A minibinder against an alphaproteobacterial metal-binding protein

The starting design was a 63-residue minibinder, modelled with its second strand and second helix lying against a metal-binding protein from Alphaproteobacteria.

Target sequence: MSARRFLFALTAALLPATAMAEAVHTAKSPTCGCCGAWVEHMAMAGHDVSVEDMGDDALAELKVSLGIPDEMVSCHTAMVDGYVVEGHVPATDVERLLSERPDAIGLSVPGMVMGTPGMGPREDGEAFDVWLMKRDWTAEVFAAYPEG

Starting design: MISPEEFRKRFLENYKKNGGKAYVYIPLKDGRELPAKITKKISDESLEAIIRFYEPVLEFLNR

Modelled complex:
């Protein structure tokens, strides 16, 4: 009886992932530190980020203007290739949104959740969801993050 | 797609004509629409800030 040795050579062809740089136009309060940290998170991911500082009243009305539901609002609001990106959304989820291009308003991480990008380190951060905001005023989970 | 200058003119005309309400929908190249809505009268400062936010967004989308 001959023993046959199986050598499983898994050759994964690793193609470099090329993330296309996107213009990320962000509206925030001039004094919002966590908003600025999110802007840096997007820039470190390779995106071209611009910032429009505005007062709190103007920012609140901008969210209405863009069709962001009240329950989906956060501290800052961005536009990326015609999608709304509301709050501390991870760059990887923005990139997935732009790859999939669903018929939707965009993404939201509502509120200010500890350990989201720009809200301190992921370690010991809170669990959170990234929501896909749909045109019919409903939302569905786009990505889910357990506690850090 | 509408230029930033055409957007500003149309948005302000809509807002003034409708007593502080505007419902402008901007068709995008991929068939989606970008809303620009004002549902109640707001300050001139807020209105200007909102318009200034849309202008570079439209400029990029027109590229």
């Amino acid at each position: 009886m001959s023993a046959r040795r199986f050598l499983f050579a898994l050759t994964a062809a690793l193609l470099p992932a090329t993330a296309m740089a996107e213009a990320v136009h962000t509206a925030k309060s001039p004094t919002c530190g966590c908003c600025g940290a999110w802007v840096e998170h997007m820039a470190m991911a390779g995106h071209d980020v611009s910032v429009e500082d505005m007062g709190d009243d103007a920012l609140a009305e901008l969210k209405v203007s863009l069709g962001i539901p009240d329950e989906m609002v956060s501290c800052h609001t961005a536009m990326v290739d015609g999608y709304v990106v509301e709050g501390h959304v991870p760059a990887t989820d923005v990139e997935r949104l732009l790859s999939e291009r669903p018929d939707a308003i965009g993404l939201s991480v509502p509120g200010m959740v500890m350990g989201t990008p720009g809200m301190g380190p992921r370690e010991d951060g809170e669990a959170f969801d990234v929501w896909l905001m749909k045109r019919d005023w409903t939302a569905e989970v786009f990505a889910a993050y357990p506690e850090g | 797609m509408i230029s930033p200058e055409e957007f500003r003119k149309r948005f302000l005309e809509n807002y003034k004509k409708n007593g502080g309400k505007a419902y402008v929908y901007i068709p995008l190249k991929d068939g989606r629409e970008l809303p620009a809505k004002i549902t109640k009268k707001i300050s001139d400062e807020s209105l200007e800030a909102i318009i200034r936010f849309y202008e570079p967004v439209l400029e990029f989308l027109n590229r």

The binder's helix laid I50, F53, Y54 and V57 across a largely nonpolar surface that included target H25, A27, L62, L66 and M79. Its strand made hydrogen bonds through R32 to the backbone of target D81 and G82, and through the backbone of K37 to target S65. Every structure and binding outcome described here was predicted by computation, not measured. Each mutant carried replacements in the binder and was compared with the reference, the best design up to that point.

The first mutant, R52N/F53Y, altered an arginine salt-bridged to target E52 and a phenylalanine resting on target H25, A27, L62 and M79. Predicted binding was essentially unchanged, and the reference stayed. The salt bridge disappeared, while Y53 kept the ring's contacts and hydrogen-bonded to the backbone of target H25 and M79. Gain and loss may have cancelled.

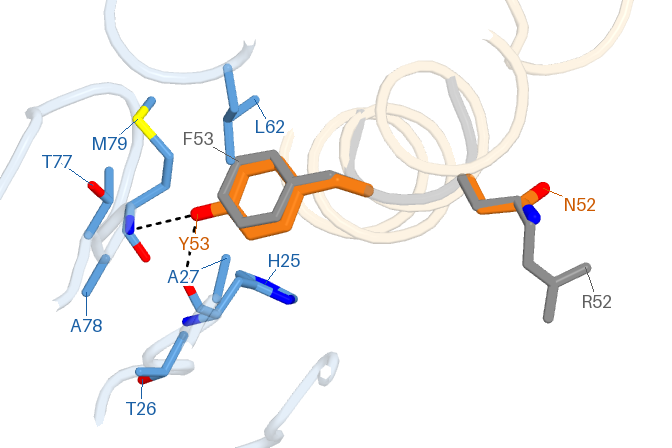
F53Y and R52N near target H25, A27, L62 and M79, with old side chains gray, new ones orange and target residues blue. The close-ups each come from a single predicted structure, whose polar contacts are dashed; the text goes by what most predictions agree on, which may be fewer bonds.

R32K/A36E changed the arginine bonded to target D81 and G82, and an alanine that grazed target S65. Predicted affinity fell sharply. K32 only brushed target R135, E36 found no stable partner, and the binder shifted, losing its backbone pairing with target S65. Lysine lacks arginine's branched array of hydrogen-bond donors, which may have loosened the strand, although the glutamate could also have contributed.

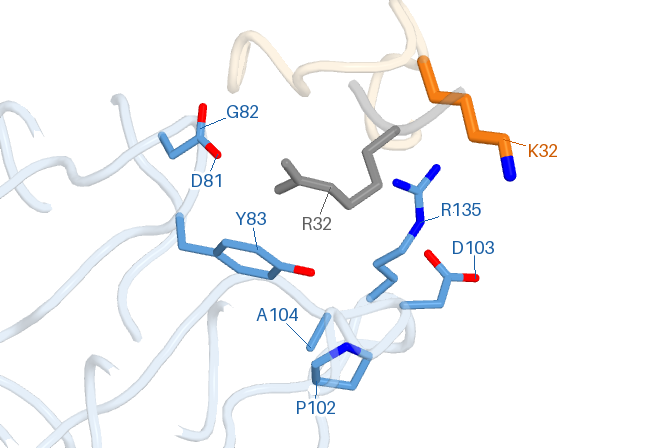
R32K beside target D81, G82, Y83 and R135.

In A36V/F60I, the same alanine was replaced along with a phenylalanine lying against target A23. Predicted binding remained about the same, and neither replacement was kept. I60 still covered target A23, suggesting that an aromatic ring was dispensable there. Elsewhere, binder D30 gained a salt bridge to target R101 while the strand lost some hydrogen bonding.

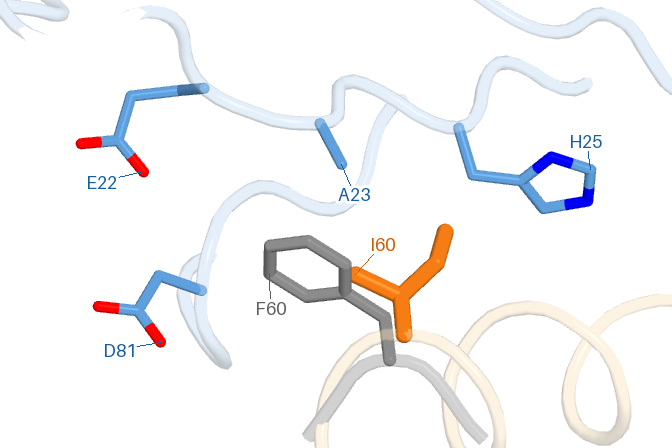
F60I near target E22, A23 and H25.

R32K/Y54L combined the lysine replacement with a change to the tyrosine that hydrogen-bonded to target S65 and leaned on target L66. The modelled interface deteriorated greatly. K32 lay against target D103 and R135, away from the arginine's partners, and L54 made no lasting contact. Two polar anchors had gone together, so their shares of the loss could not be separated.

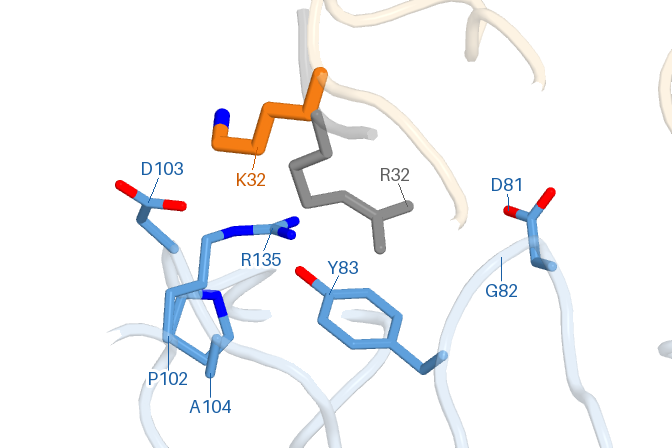
R32K among target D81, G82, D103 and R135.

A49K/Y54M replaced that tyrosine again, together with an alanine touching target M54. Predicted binding was strongly reduced. K49 formed a salt bridge with target E52 and a hydrogen bond to the backbone of target D53, but the new methionine scarcely reached target L66. The added polar contacts apparently could not make up for the tyrosine's ring and hydroxyl.

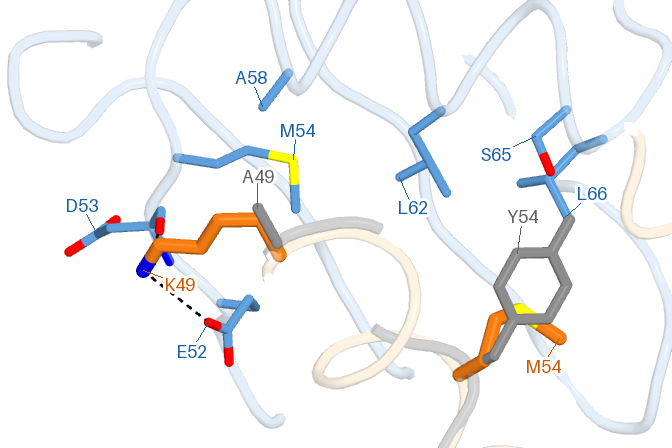
A49K and Y54M with target E52, D53, S65 and L66.

E33D/I50M involved a glutamate at the fringe of target R135 and an isoleucine seated on target E61 and L62. There was a large fall in predicted affinity. Both new residues kept the old partners, yet binder Y54 lost its packing on target S65 and its bond to that residue's backbone. The longer methionine may have disturbed the tyrosine one helical turn away.

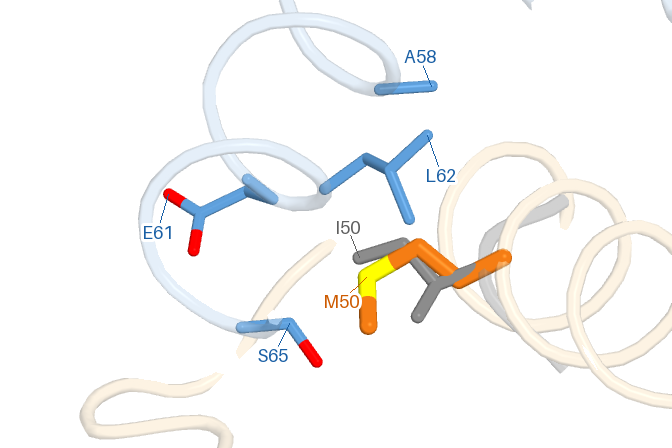
I50M against target A58, E61, L62 and S65.

F60N/R63M exchanged the phenylalanine on target A23 and the terminal arginine, which had no regular partner. Predicted binding was reduced. N60 hardly met target A23, and M63 stayed free of the target. A small polar amide was probably a poor cover for the alanine's methyl group.

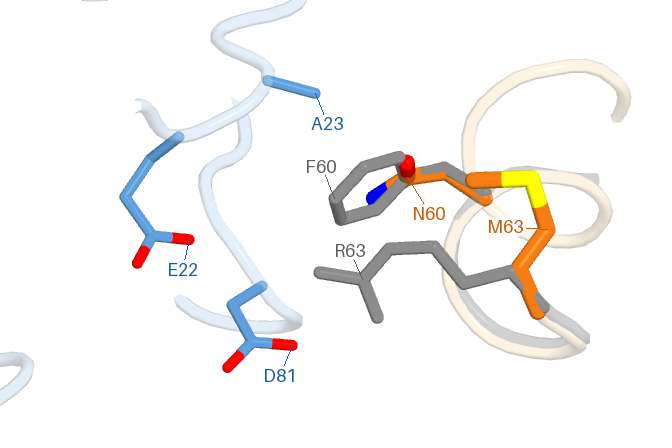
F60N and R63M, shown with target E22, A23 and D81.

K37R/T39F changed the lysine whose backbone paired with target S65 and a loop threonine that just reached target V64. Predicted affinity rose, and this mutant became the reference. R37 preserved the pairing and added a hydrogen bond to the backbone of target V64, while F39 settled against that valine. Either or both could explain the gain, which came despite looser contact between binder L34 and target M79.

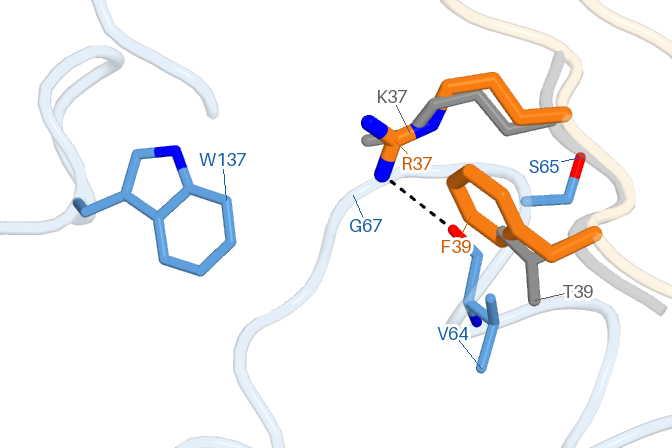
K37R and T39F near target V64, S65, G67 and W137.

S46Y/Y54S replaced a serine resting on target A58 and the tyrosine at target S65 and L66. Predicted binding was greatly reduced. The binder could not be placed reliably, so no new contacts could be described. Loss of Y54 was a plausible cause, given the earlier mutants, though a bulky ring at position 46 might also have interfered.

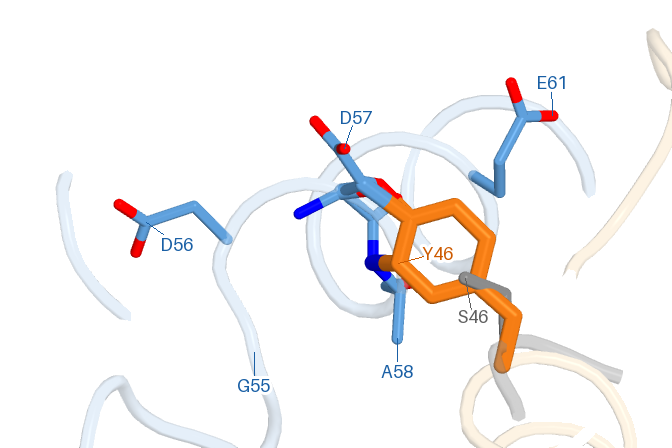
S46Y with target D57, A58 and E61.

S46V/F60I revisited the serine on target A58 and the phenylalanine on target A23. The modelled interface improved, and both replacements entered the reference. V46 spread its contact over target D57, A58 and E61, and I60 retained target A23, although binder A49 drew away from target M54. Valine's broader nonpolar surface was the likelier source of the gain, but it was never tested alone.

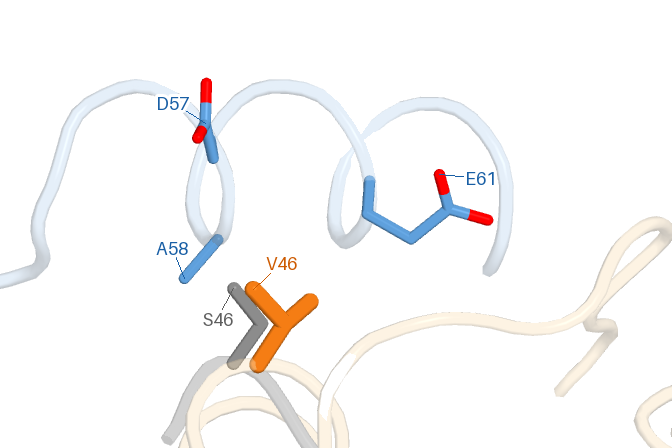
S46V with target D57, A58 and E61.

A36V/R63Q altered the alanine skirting target S65 and the unengaged terminal arginine. Predicted affinity fell. Neither new side chain gained a partner, but binder P35 left target L66 and binder R37 lost a hydrogen bond to target S65, while other contacts formed. Similar losses had accompanied A36V earlier without a net penalty, so the contacts did not fully explain this result.

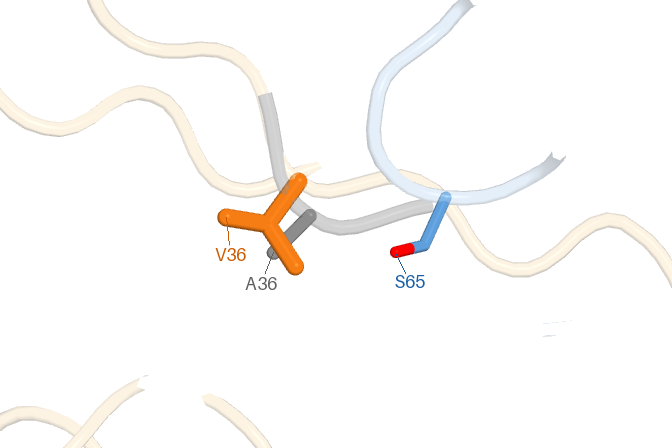
A36V beside target S65.

L34M/F53T changed a leucine in marginal contact with target L66, M79 and G82, and the phenylalanine spanning target H25, A27, L62 and M79. The modelled interface deteriorated markedly. M34 rested on target G82, but T53 reached only target L62 and M79, and binder I50 parted from target L62. Threonine was probably too small for the space the ring had filled.

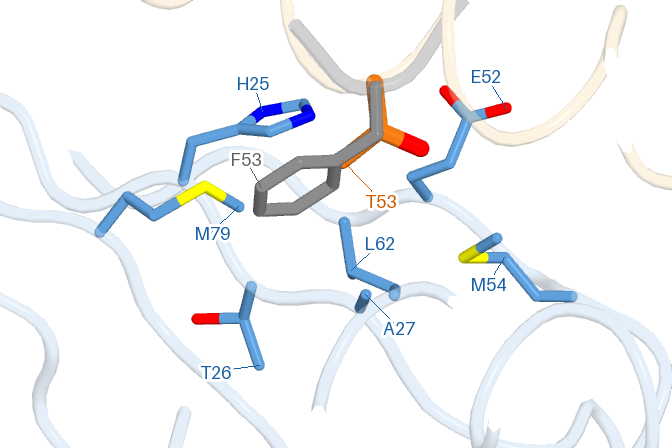
F53T among target H25, A27, L62 and M79.

In A36Q/Y54W, the alanine near target S65 and the tyrosine bonded to that serine were both enlarged. Predicted affinity dropped steeply. Q36 hydrogen-bonded to target S65, but W54 touched only target L66, and binder P35 and R37 each lost some contact. An aromatic ring alone seemed insufficient at position 54, although the strand replacement may have shared the blame.

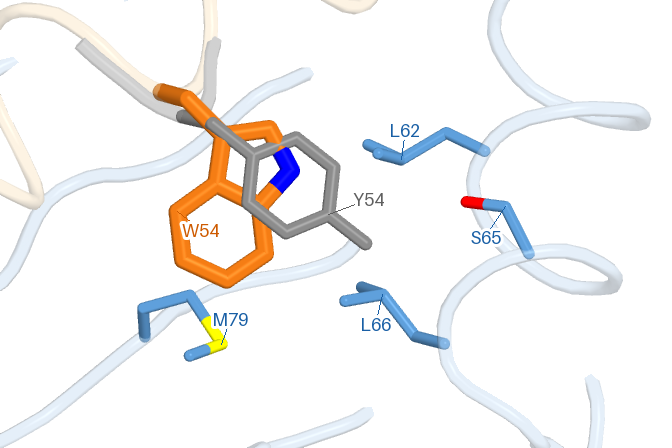
Y54W near target L62, S65, L66 and M79.

I50N/L61N put asparagines in place of the isoleucine on target E61 and L62 and the leucine against target D81. Predicted binding was reduced. N50 kept its neighbours and added hydrogen bonds to the backbone of target A58 and L62, whereas N61 disengaged. The new bonds may not have repaid the cost of burying an amide and giving up nonpolar surface.

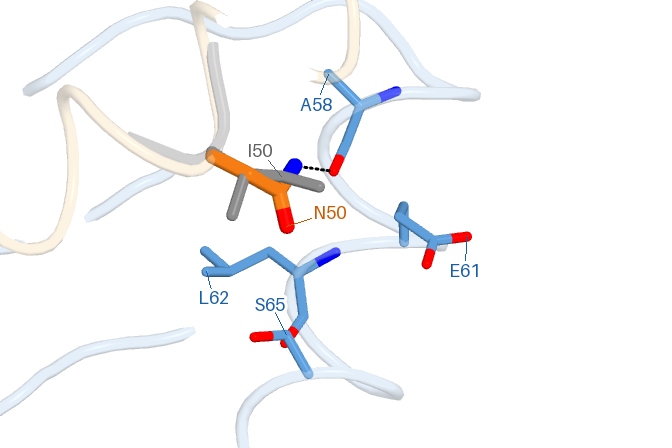
I50N against target A58, E61, L62 and S65.

D30T/V57Q replaced a loop aspartate that lightly touched target R101 and a valine set against target H25 and M79. A large reduction in predicted binding followed. T30 had no persistent contact, while Q57 kept the valine's partners. The contacts changed too little to explain the result, though a polar amide may have been unfavorable in that sheltered position.

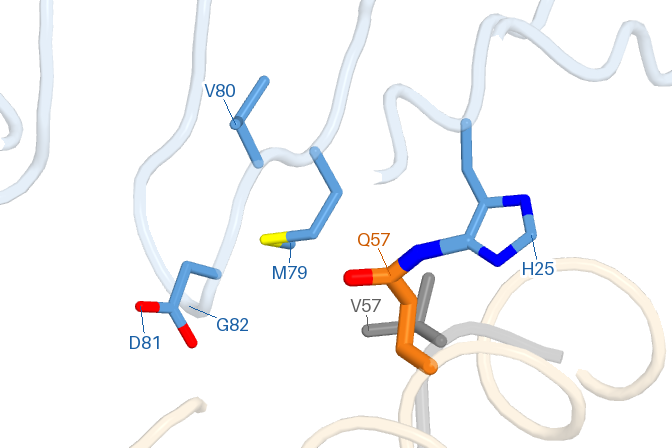
V57Q beside target H25, M79 and D81.

F53H/I60E changed the phenylalanine on target H25, A27, L62 and M79, and the isoleucine on target A23. Predicted affinity fell far below that of the reference, and no dependable binding arrangement emerged. Introducing a polar ring and a charge at two nonpolar contacts probably weakened the helix's hydrophobic face.

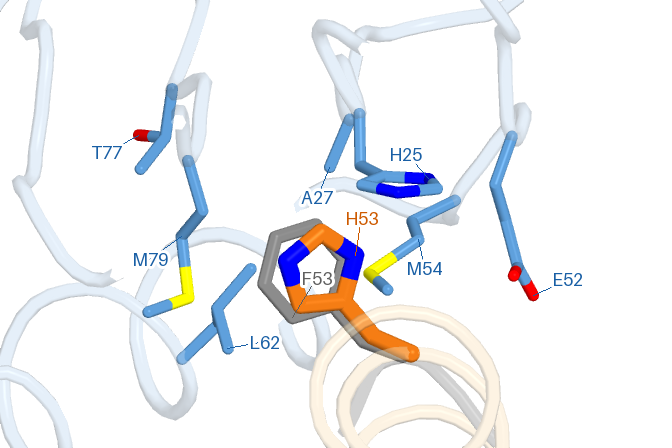
F53H among target H25, A27, L62 and M79.

The best design overall was therefore K37R/T39F/S46V/F60I. Its predicted binding was greatly improved over the start, and its interface was modelled with confidence.

Final design: MISPEEFRKRFLENYKKNGGKAYVYIPLKDGRELPARIFKKISDEVLEAIIRFYEPVLEILNR

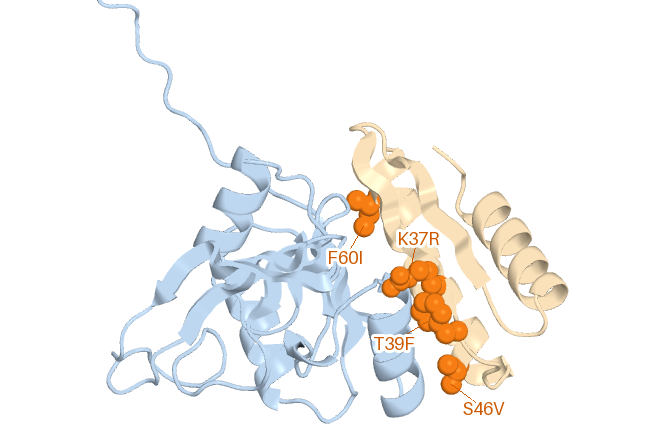
The final complex, with the target pale blue, the binder pale orange and the side chains that differ from the start as orange spheres.

Against this target, the predictions favored a nonpolar helical face built around two aromatic residues. Binder position 53 suited phenylalanine, or apparently tyrosine, over target H25, A27, L62 and M79. Position 54 favored tyrosine, which both covered target L66 and hydrogen-bonded to target S65. Around them, branched aliphatic residues at 46, 50, 57 and 61, and isoleucine or phenylalanine at 60, completed the face. Beside the helix, the predictions favored R32 on the backbone of target D81 and G82, an intact backbone pairing with target S65, and R37 together with F39 at target V64.

Because replacements came in pairs, the individual cautions remain inferences. The predictions argued against replacing binder Y54 or R32, against a small or strongly polar residue at 53, against methionine at 50, and against polar side chains at 50, 57, 60 and 61. Extra hydrogen bonds or salt bridges did not rescue predicted binding in mutants that had given up these central features.